# Mutating an antibody Fv against an S4 domain protein

The target was an RNA-binding S4 domain-containing protein from Pseudomonadota.

Target sequence: MRLDRFLCCARIVKTRGQAQDMAESGHVRIDGRAVNKAATPVRIGCVIAFATPGGYVRALRIAALPVRRGPSEEARACYDELIENARAPAPSVDAASARA

Starting Fv, numbered sequentially along each chain: VH: QVQLVQSGAEVKKPGSSVKVSCKASGGTFNFFQISWVRQAPGQGLEYLGYIQIPDGITRYNQKFKGRVTITADKSTSTAYMELSSLRSEDTAVYYCARIRFITLNSRDGPYWGQGTMVTVSS VL: DVVMTQSPLSLPVTLGQPASISCRSSQSLLVFLGINLLYWFQQRPGQSPRRLIYKASDRDSGVPDRFSGSGSGTDFTLKISRVEAEDVGVYYCMQDRTTIVTFGQGTKLEIK

In silico complex, binder last:
């Protein structure tokens, strides 16, 4: 599956354009290696790591490959969050679903 | 500080089930995730699985293949692990723990429950 | 599966002397710059385990600075600069690269 498609379908970013920009930024790592192509393949078991705009690192282990950009619960089932960020907002029913 | 307090020791017969509770006290139950780990007498540590507390997502060690069920109740700040179809080799101390994280600027450190001895014997 | 291999499995040490425990992973645990998904735990006799080290080298709060972790990728080391009587117990490495973590076999540290 393409990295940019995963980022969008798993609700890591809001739009396909944002996913492409992020994937091409040079600031995303897959299994520890920097990548810069939106089409970089990802698979179950890959770890995608990147710095957020707030300067915190996220590391996501892929657990399933989404076939579509579905609701937030479907998206979150596709990966495990490996880094706990103390500044991350407390999840709420509407916040987590709406803002991915 | 935050403590994980587990339910008491249990003696079970083969083929039955056990449900161990894990209550967080002295802080919030808004942990990123709670893990379950067991240790047979004189043996090393074995991972059972975890639950992501915010959304209830669970992942299980396939070795246990459907015998393990992990749940949480945010209203009581309690996680649960149920192991079914018990065998004598399931005799172990069962721990809940907050251990799988790389904390950036976190106030909360790692915690282990005190352990729950589960003995399976005829 | 990621296999974690500890050496030695039994480590008798004279009080006040250094100790070193090796942990090898069957695959790389490095996921980002300076971030290895490798942890060290101490279990004193009759007690629950306690996390000592995360990210291969970072001490948790309240862990004495005589404990240090090092390594990257597949080879990792826990060192105790001067062993104290309270350090008796079993030490485990753990990897968090996979959905289900795995532990090393444990290293039993004893005062001889």
């Amino acid at each position: 599956m393409r990295l940019d498609r995963f980022l969008c379908c798993a609700r890591i970013v809001k739009t396909r354009g944002q996913a492409q920009d992020m994937a091409e930024s040079g600031h995303v790592r897959i299994d520890g290696r920097a990548v810069n192509k939106a089409a970089t393949p990802v698979r179950i078991g890959c770890v995608i790591a990147f710095a957020t705009p707030g300067g915190y690192v996220r590391a996501l282990r892929i657990a399933a490959l989404p076939v579509r950009r579905g609701p937030s619960e479907e998206a979150r089932a596709c990966y495990d969050e490996l880094i706990e960020n103390a500044r991350a907002p407390a999840p709420s029913v509407d916040a987590a679903s709406a803002r991915a | 500080q935050v403590q994980l307090v587990q339910s008491g020791a249990e003696v079970k017969k083969p083929g039955s089930s056990v449900k161990v509770s894990c209550k967080a006290s002295g802080g919030t139950f808004n942990f990123f995730q709670i893990s379950w780990v067991r240790q047979a007498p004189g043996q090393g540590l074995e991972y059972l699985g975890y639950i992501q507390i915010p959304d209830g997502i669970t992942r299980y060690n396939q070795k246990f293949k459907g015998r393990v069920t992990i749940t949480a109740d945010k209203s009581t700040s309690t996680a649960y692990m149920e192991l079914s179809s018990l065998r004598s080799e399931d005799t172990a101390v069962y721990y809940c723990a907050r251990i799988r994280f790389i904390t950036l600027n976190s106030r909360d450190g790692p915690y282990w429950g005190q352990g729950t001895m589960v003995t399976v014997s005829s | 599966d990621v296999v974690m291999t500890q050496s030695p499995l039994s480590l008798p040490v004279t009080l006040g002397q250094p100790a070193s425990i090796s942990c090898r992973s069957s695959q790389s645990l490095l996921v980002f710059l300076g971030i290895n998904l490798l942890y060290w735990f101490q279990q004193r006799p009759g007690q629950s385990p306690r996390r000592l080290i995360y990210k291969a080298s970072d001490r948790d709060s309240g862990v004495p600075d005589r404990f240090s972790g090092s390594g990257s990728g597949t080879d990792f080391t826990l060192k105790i600069s001067r062993v104290e009587a309270e350090d008796v117990g079993v030490y485990y490495c753990m990897q968090d690269r996979t959905t289900i973590v795995t532990f090393g076999q444990g290293t039993k540290l004893e005062i001889k």

All structures and binding outcomes here are predictions, with no experimental measurements behind them.

## Round 1

Were the binder to take on light V31I, the predicted result would be a loss of binding. Light V31, in CDR-L1, had rested against target V47. Isoleucine added only a methylene, yet the variant could not be placed reliably on the target, so the cause stayed unclear. The starting design remained the incumbent.

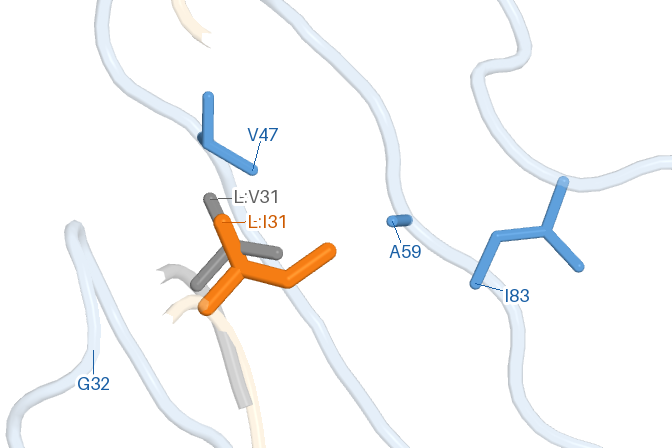
Light V31I, with the old side chain in gray, the new one in orange, and target G32, V47, A59 and I83 in blue. Only one of the repeated predictions is pictured each time, with dashes for its possible hydrogen bonds; the discussion ignores those that don't recur across predictions.

## Round 2

In the modelled complex, heavy N30S was an affinity-reducing mutation and was dropped. This CDR-H1 asparagine had made no lasting contact with the target, and the variant's binding position was uncertain. The contacts did not explain the loss.

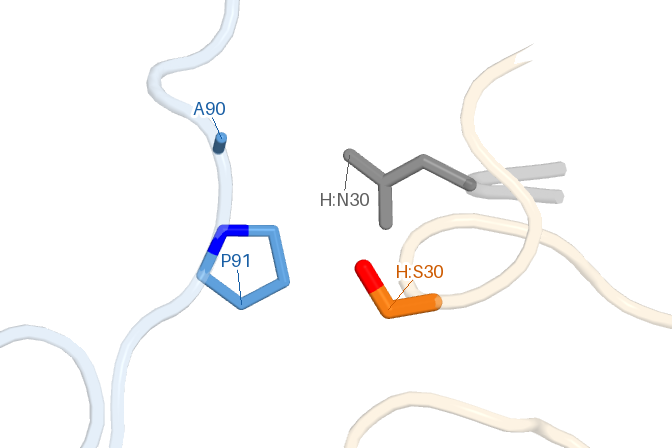
Heavy N30S laid onto the incumbent's pose, with target A90 and P91.

## Round 3

According to the prediction, heavy Q52Y bound about as well as the incumbent. The CDR-H2 glutamine had grazed target D80, whereas the larger tyrosine lay against target R76 and E81. Light V31 also gained a backbone-to-backbone hydrogen bond with target G32, and light F32 reached target I83. The added contacts brought no net benefit, and glutamine stayed.

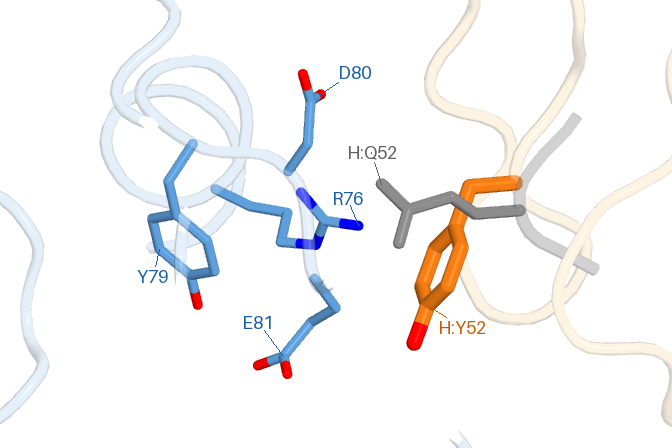
Heavy Q52Y with target R76, Y79, D80 and E81.

## Round 4

Per the model, binding after light V31T moved sharply downward, and no dependable complex emerged. Threonine has nearly the shape of valine but replaces a methyl with a hydroxyl, which was probably costly to bury against the nonpolar target V47. Valine was retained.

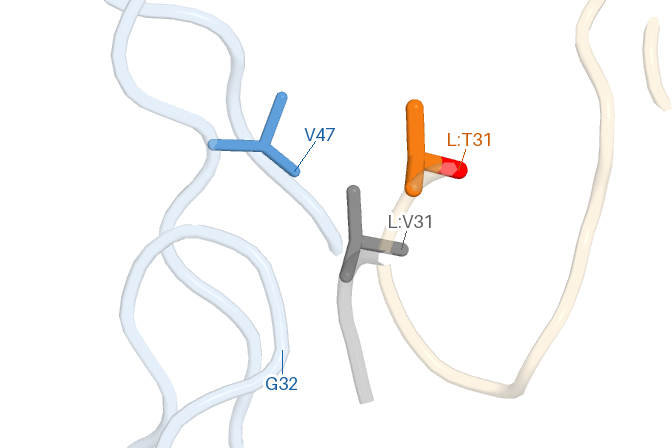
Light V31T with target G32 and V47.

## Round 5

With heavy F101Y and light L33P/R97T, the predicted result was a large improvement in binding, and this variant became the incumbent. The binder shifted on the target. Heavy Y101, in CDR-H3, brushed target L82 and E84 as phenylalanine had, and now E81 too. Light P33 kept leucine's contact with target R29.

In CDR-L3, light T97 retained a backbone hydrogen bond to target R61 but gave up arginine's salt bridge to target D31, hydrogen bond to the G45 backbone and packing against V47. A gain despite those losses suggested a better overall fit, perhaps through proline stiffening CDR-L1, although this round could not separate the mutations.

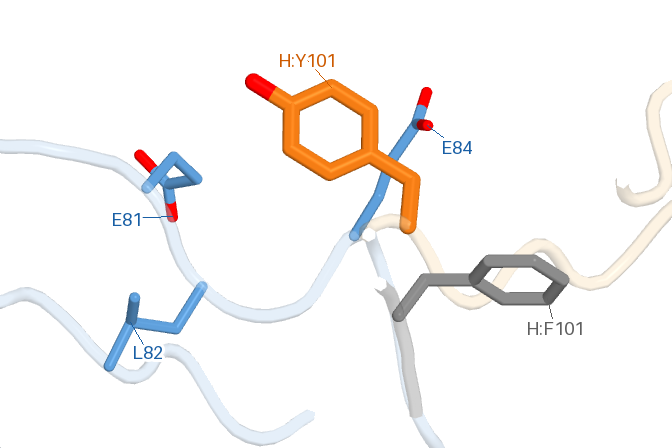
Heavy F101Y with target E81, L82 and E84.

## Round 6

Heavy I102V with light L30I/Y39D was computed to reduce affinity and was rejected. Heavy I102 had skimmed target I83 and E84; valine skimmed the stretch from L82 to A86, while heavy L104 gained packing against target A86 and R87. Light I30 grazed target G32 as leucine had. Light D39 lost tyrosine's slight contact with target L82. Replacing a ring with a charge near that hydrophobic residue may have hurt, but it was not tested alone.

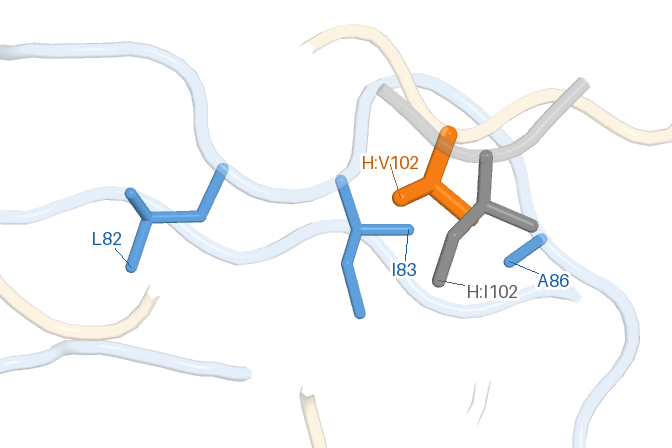
Heavy I102V with target L82, I83 and A86.

## Round 7

The light P33L variant was predicted to bind far worse than the incumbent. Proline had sat against target R29, and restoring leucine left no trustworthy binding mode. This reversion showed that the incumbent depended on its proline, which stayed. Since leucine had also reached target R29 in the starting design, backbone restraint seemed a likelier explanation than the contact itself.

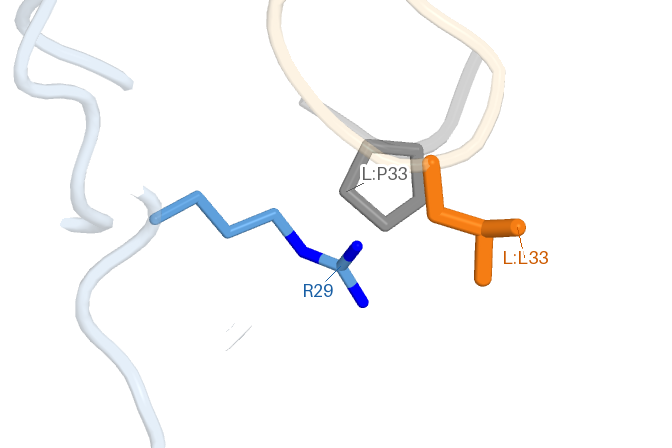
Light P33L laid onto the incumbent's pose, with target R29.

## Round 8

Modelled binding after light V31Y/T97Q/T98Y fell steeply, and the set was discarded. Light V31 had met target V47, and the backbones of light T97 and T98 had hydrogen-bonded to target R61. The variant could not be positioned with confidence. Its larger side chains may have crowded an area where the binder's backbone needed to come close.

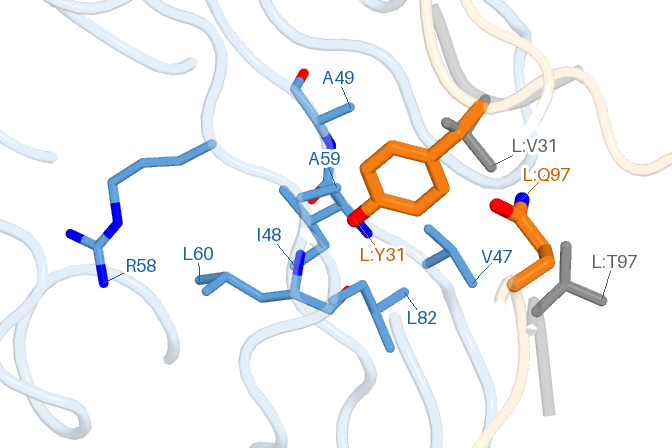
Light V31Y/T97Q laid onto the incumbent's pose, with target V47 to A49, R58 to L60 and L82.

## Round 9

Were the binder to adopt heavy Q52N and light L37W/T98Y, the expected result would be a large loss of binding. Heavy Q52 had lightly touched target R76, Y79 and D80, light L37 had leaned on target L82, and the light T98 backbone had bonded to target R61. No reliable arrangement was found for the variant, and the incumbent stood. Aromatic bulk was a plausible cause, and light T98Y was shared with round 8, but neither round isolated it.

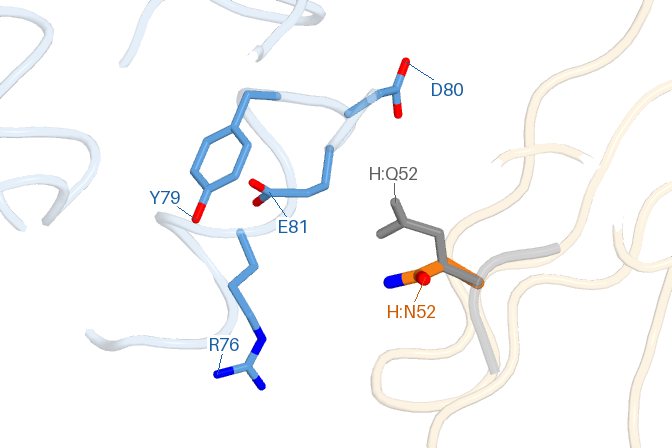
Heavy Q52N laid onto the incumbent's pose, with target R76, Y79, D80 and E81.

## Round 10

On the current incumbent, heavy N30S was predicted to enhance affinity and was carried forward. Neither asparagine nor serine held a steady contact with the target, so the interface offered no explanation. The same mutation had lost in round 2, suggesting that its effect depended on the mutations adopted since.

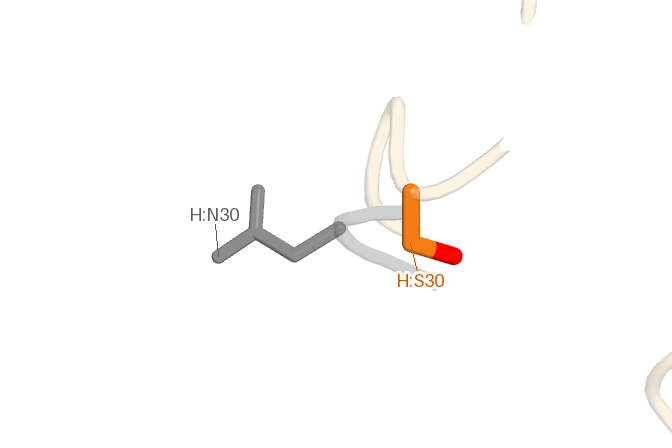
Heavy N30S, with no target residue near enough to draw.

## Round 11

According to the prediction, light V31I bound much like the incumbent, so valine stayed. Isoleucine rested on target V47 just as valine did. The extra methylene that had hurt in round 1 was tolerated in this background but offered no advantage.

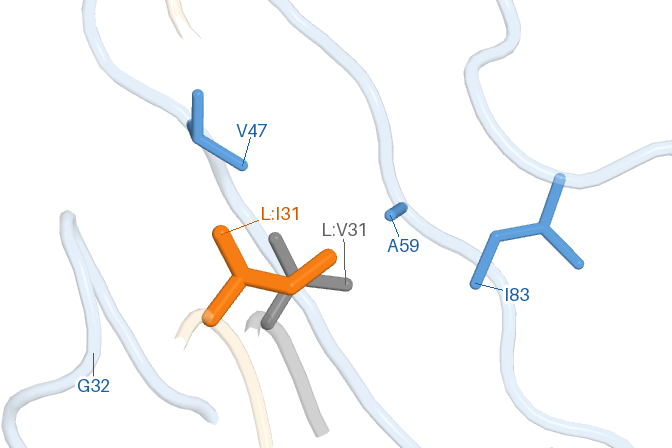
Light V31I with target G32, V47, A59 and I83.

## Round 12

Per the model, binding after heavy Y50F and light P33G/T99N dropped sharply. The variant's placement was uncertain, and it was rejected. Phenylalanine lacked the hydroxyl for heavy Y50's hydrogen bond to target D80, and glycine replaced the rigid proline beside target R29 with the most flexible residue. Either could have contributed, and light T99N could not be excluded, although threonine had only grazed target R61.

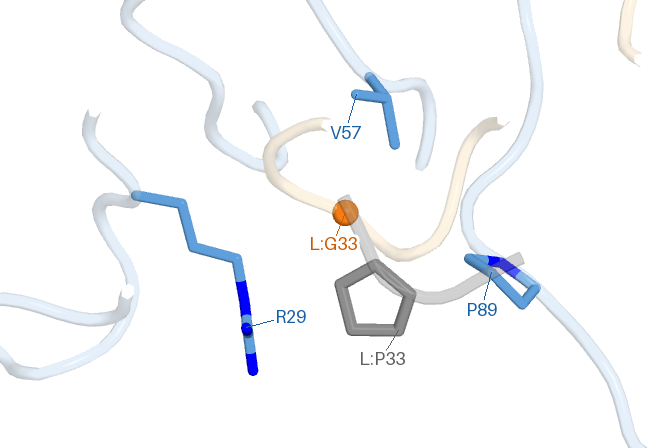
Light P33G laid onto the incumbent's pose, with target R29, V57 and P89.

## Round 13

With light V31E/D96F/T97F, the predicted result was a severe loss of binding, with no credible complex to inspect. Light E31 put a charge where valine had met target V47, light F96 removed aspartate's salt bridge to target R61, and light F97 added bulk where threonine had brushed both. Each was a plausible liability, and none was kept.

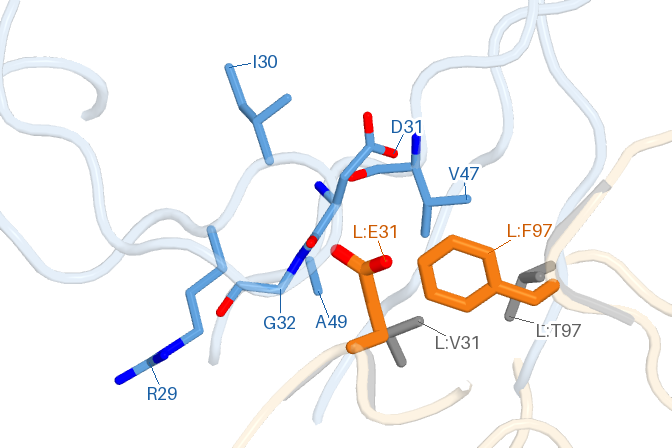
Light V31E/T97F laid onto the incumbent's pose, with target R29 to G32, V47 and A49.

## Round 14

In the computed complex, heavy Y101Q was roughly affinity-neutral. Tyrosine had made glancing contact with target L82 and E84, while glutamine settled against E84. An aromatic ring appeared unnecessary here, but with nothing gained, tyrosine remained.

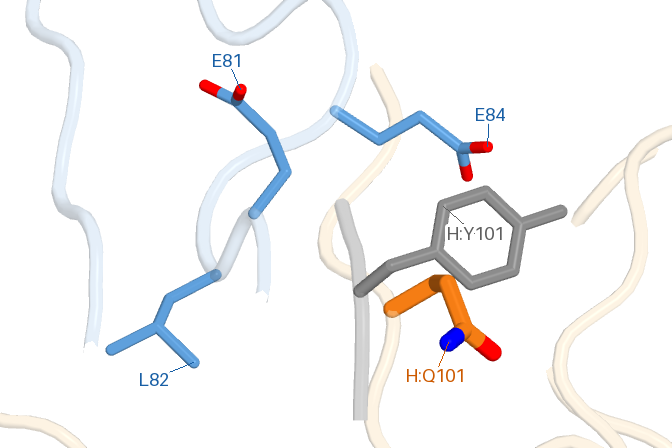
Heavy Y101Q with target E81, L82 and E84.

## Round 15

The variant with heavy F29L/T103S and light P33L was predicted to bind far worse than the incumbent and was dropped. Heavy F29 had made no persistent target contact, heavy T103 had skimmed target E84, and light P33 had lain against target R29. As in round 7, the binder could not be placed reliably. Losing proline may have been enough, leaving the heavy mutations' effects unknown.

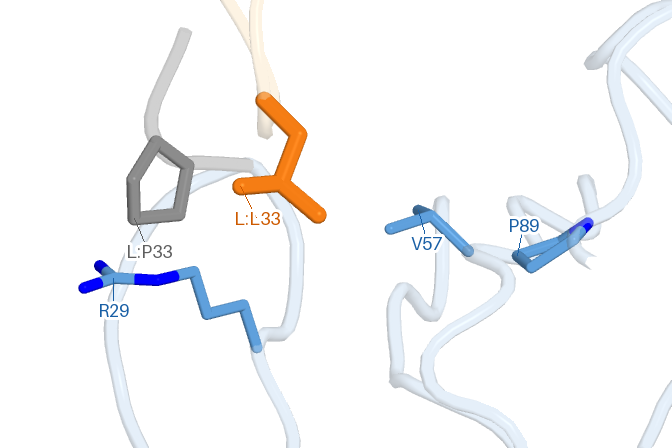
Light P33L with target R29, V57 and P89.

## Round 16

Modelled binding after heavy D55Y moved upward, giving a new incumbent. This CDR-H2 aspartate had formed a salt bridge with target R76 in the starting design but no longer held any steady contact. Tyrosine lay against E73 and R76 on a target helix, where its ring probably suited the aliphatic stems of those charged side chains. The binder also shifted, heavy Q52 gained a hydrogen bond to target D80, and light L37 reached target I83, so some of the benefit may have been indirect.

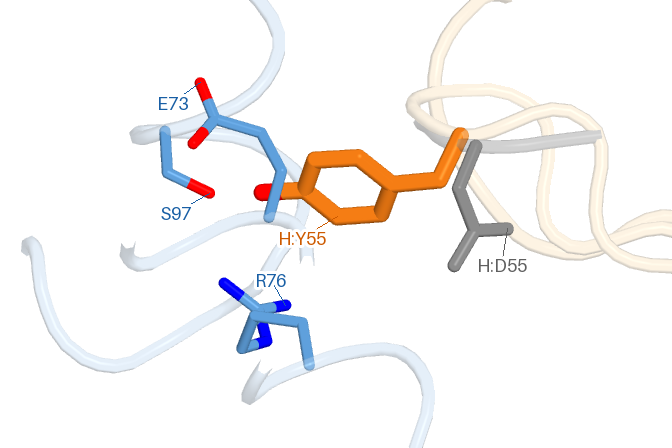
Heavy D55Y with target E73, R76 and S97, the old binder laid onto the new pose.

## Round 17

Were the binder to take on heavy Y55F/N105E and light T97N, the predicted result would be weaker binding. The binder shifted again, and heavy F55 met target A77 instead of E73 and R76. Heavy E105 grazed target P89 rather than A86 and R87, while light N97 kept faint contact with target V47 and R61. Light R51 gained a salt bridge to target E84, but light L37 lost its packing against target I83. The tyrosine hydroxyl may have helped position the ring, though the other mutations confounded that reading. The incumbent stood.

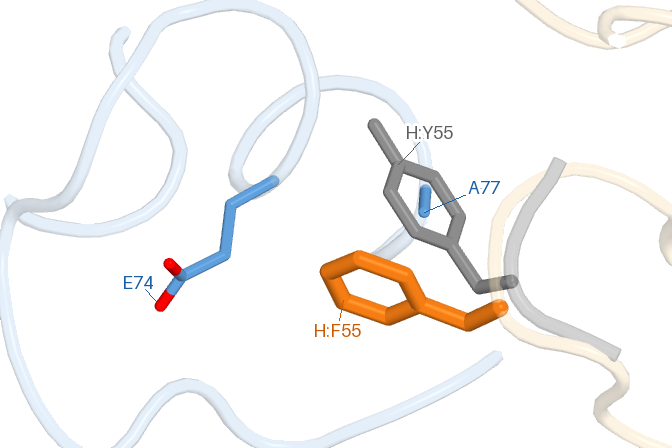
Heavy Y55F with target E74 and A77, the old binder laid onto the new pose.

## Round 18

Light V31A/P33N/D96L was computed to reduce affinity greatly and was rejected, with no dependable binding mode. Alanine offered less surface to target V47, asparagine replaced the proline at target R29, and leucine could not reproduce the salt bridge of light D96, whose backbone had also bonded to target R61. Their separate costs were unresolved.

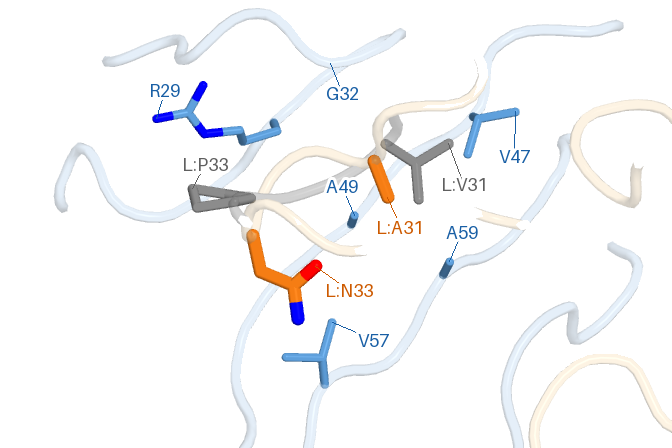
Light V31A/P33N laid onto the incumbent's pose, with target R29, G32, V47, A49, V57 and A59.

## The final design

The best design carried heavy N30S/D55Y/F101Y and light L33P/R97T. It was predicted to bind far better than the start, with a confidently modelled interface.

Final sequence: VH: QVQLVQSGAEVKKPGSSVKVSCKASGGTFSFFQISWVRQAPGQGLEYLGYIQIPYGITRYNQKFKGRVTITADKSTSTAYMELSSLRSEDTAVYYCARIRYITLNSRDGPYWGQGTMVTVSS VL: DVVMTQSPLSLPVTLGQPASISCRSSQSLLVFPGINLLYWFQQRPGQSPRRLIYKASDRDSGVPDRFSGSGSGTDFTLKISRVEAEDVGVYYCMQDTTTIVTFGQGTKLEIK

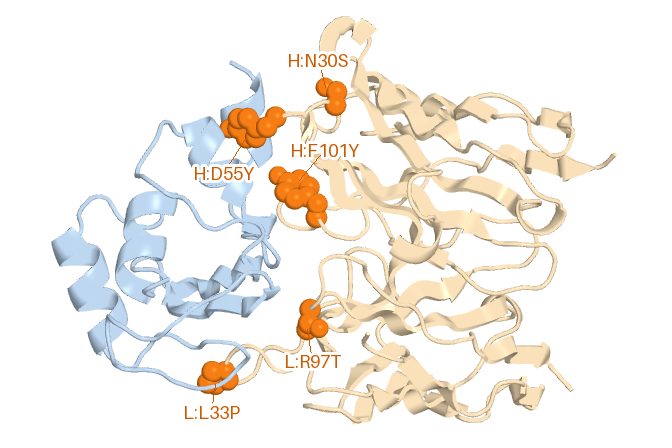
The final complex, with the target in pale blue, the binder in pale orange and side chains that differ from the start as orange spheres.

## What the predictions favored

Around the target's strands, the predictions favored a hydrophobic, restrained CDR-L1: a compact nonpolar valine at light 31 against target V47, and proline at light 33 against target R29. Light F32 covered target R29, A49, F50 and V57, while light I35 and L37 together met target V57, L82 and I83, although these three binder residues were never mutated alone. Target R61 was held by acidic light D96 and the backbone of light D96 and T98, with the like charge of heavy R100 left nearby and untested.

On the heavy side, the favored design surrounded target D80 with hydrogen bonds from heavy Y50 and Q52 and a salt bridge from heavy R59. Tyrosine suited heavy 55 against target E73 and R76, with heavy I57 on target A77. Heavy 101 accepted tyrosine or glutamine beside target E84, and serine at heavy 30 helped only in the later background.

The predictions argued most directly against a polar threonine at light 31 and against losing the light 33 proline. On the weaker evidence of combined mutations, they also disfavored removing the light D96 charge, removing the hydroxyl of heavy Y50 or Y55, and putting bulky aromatics at light 96 to 98.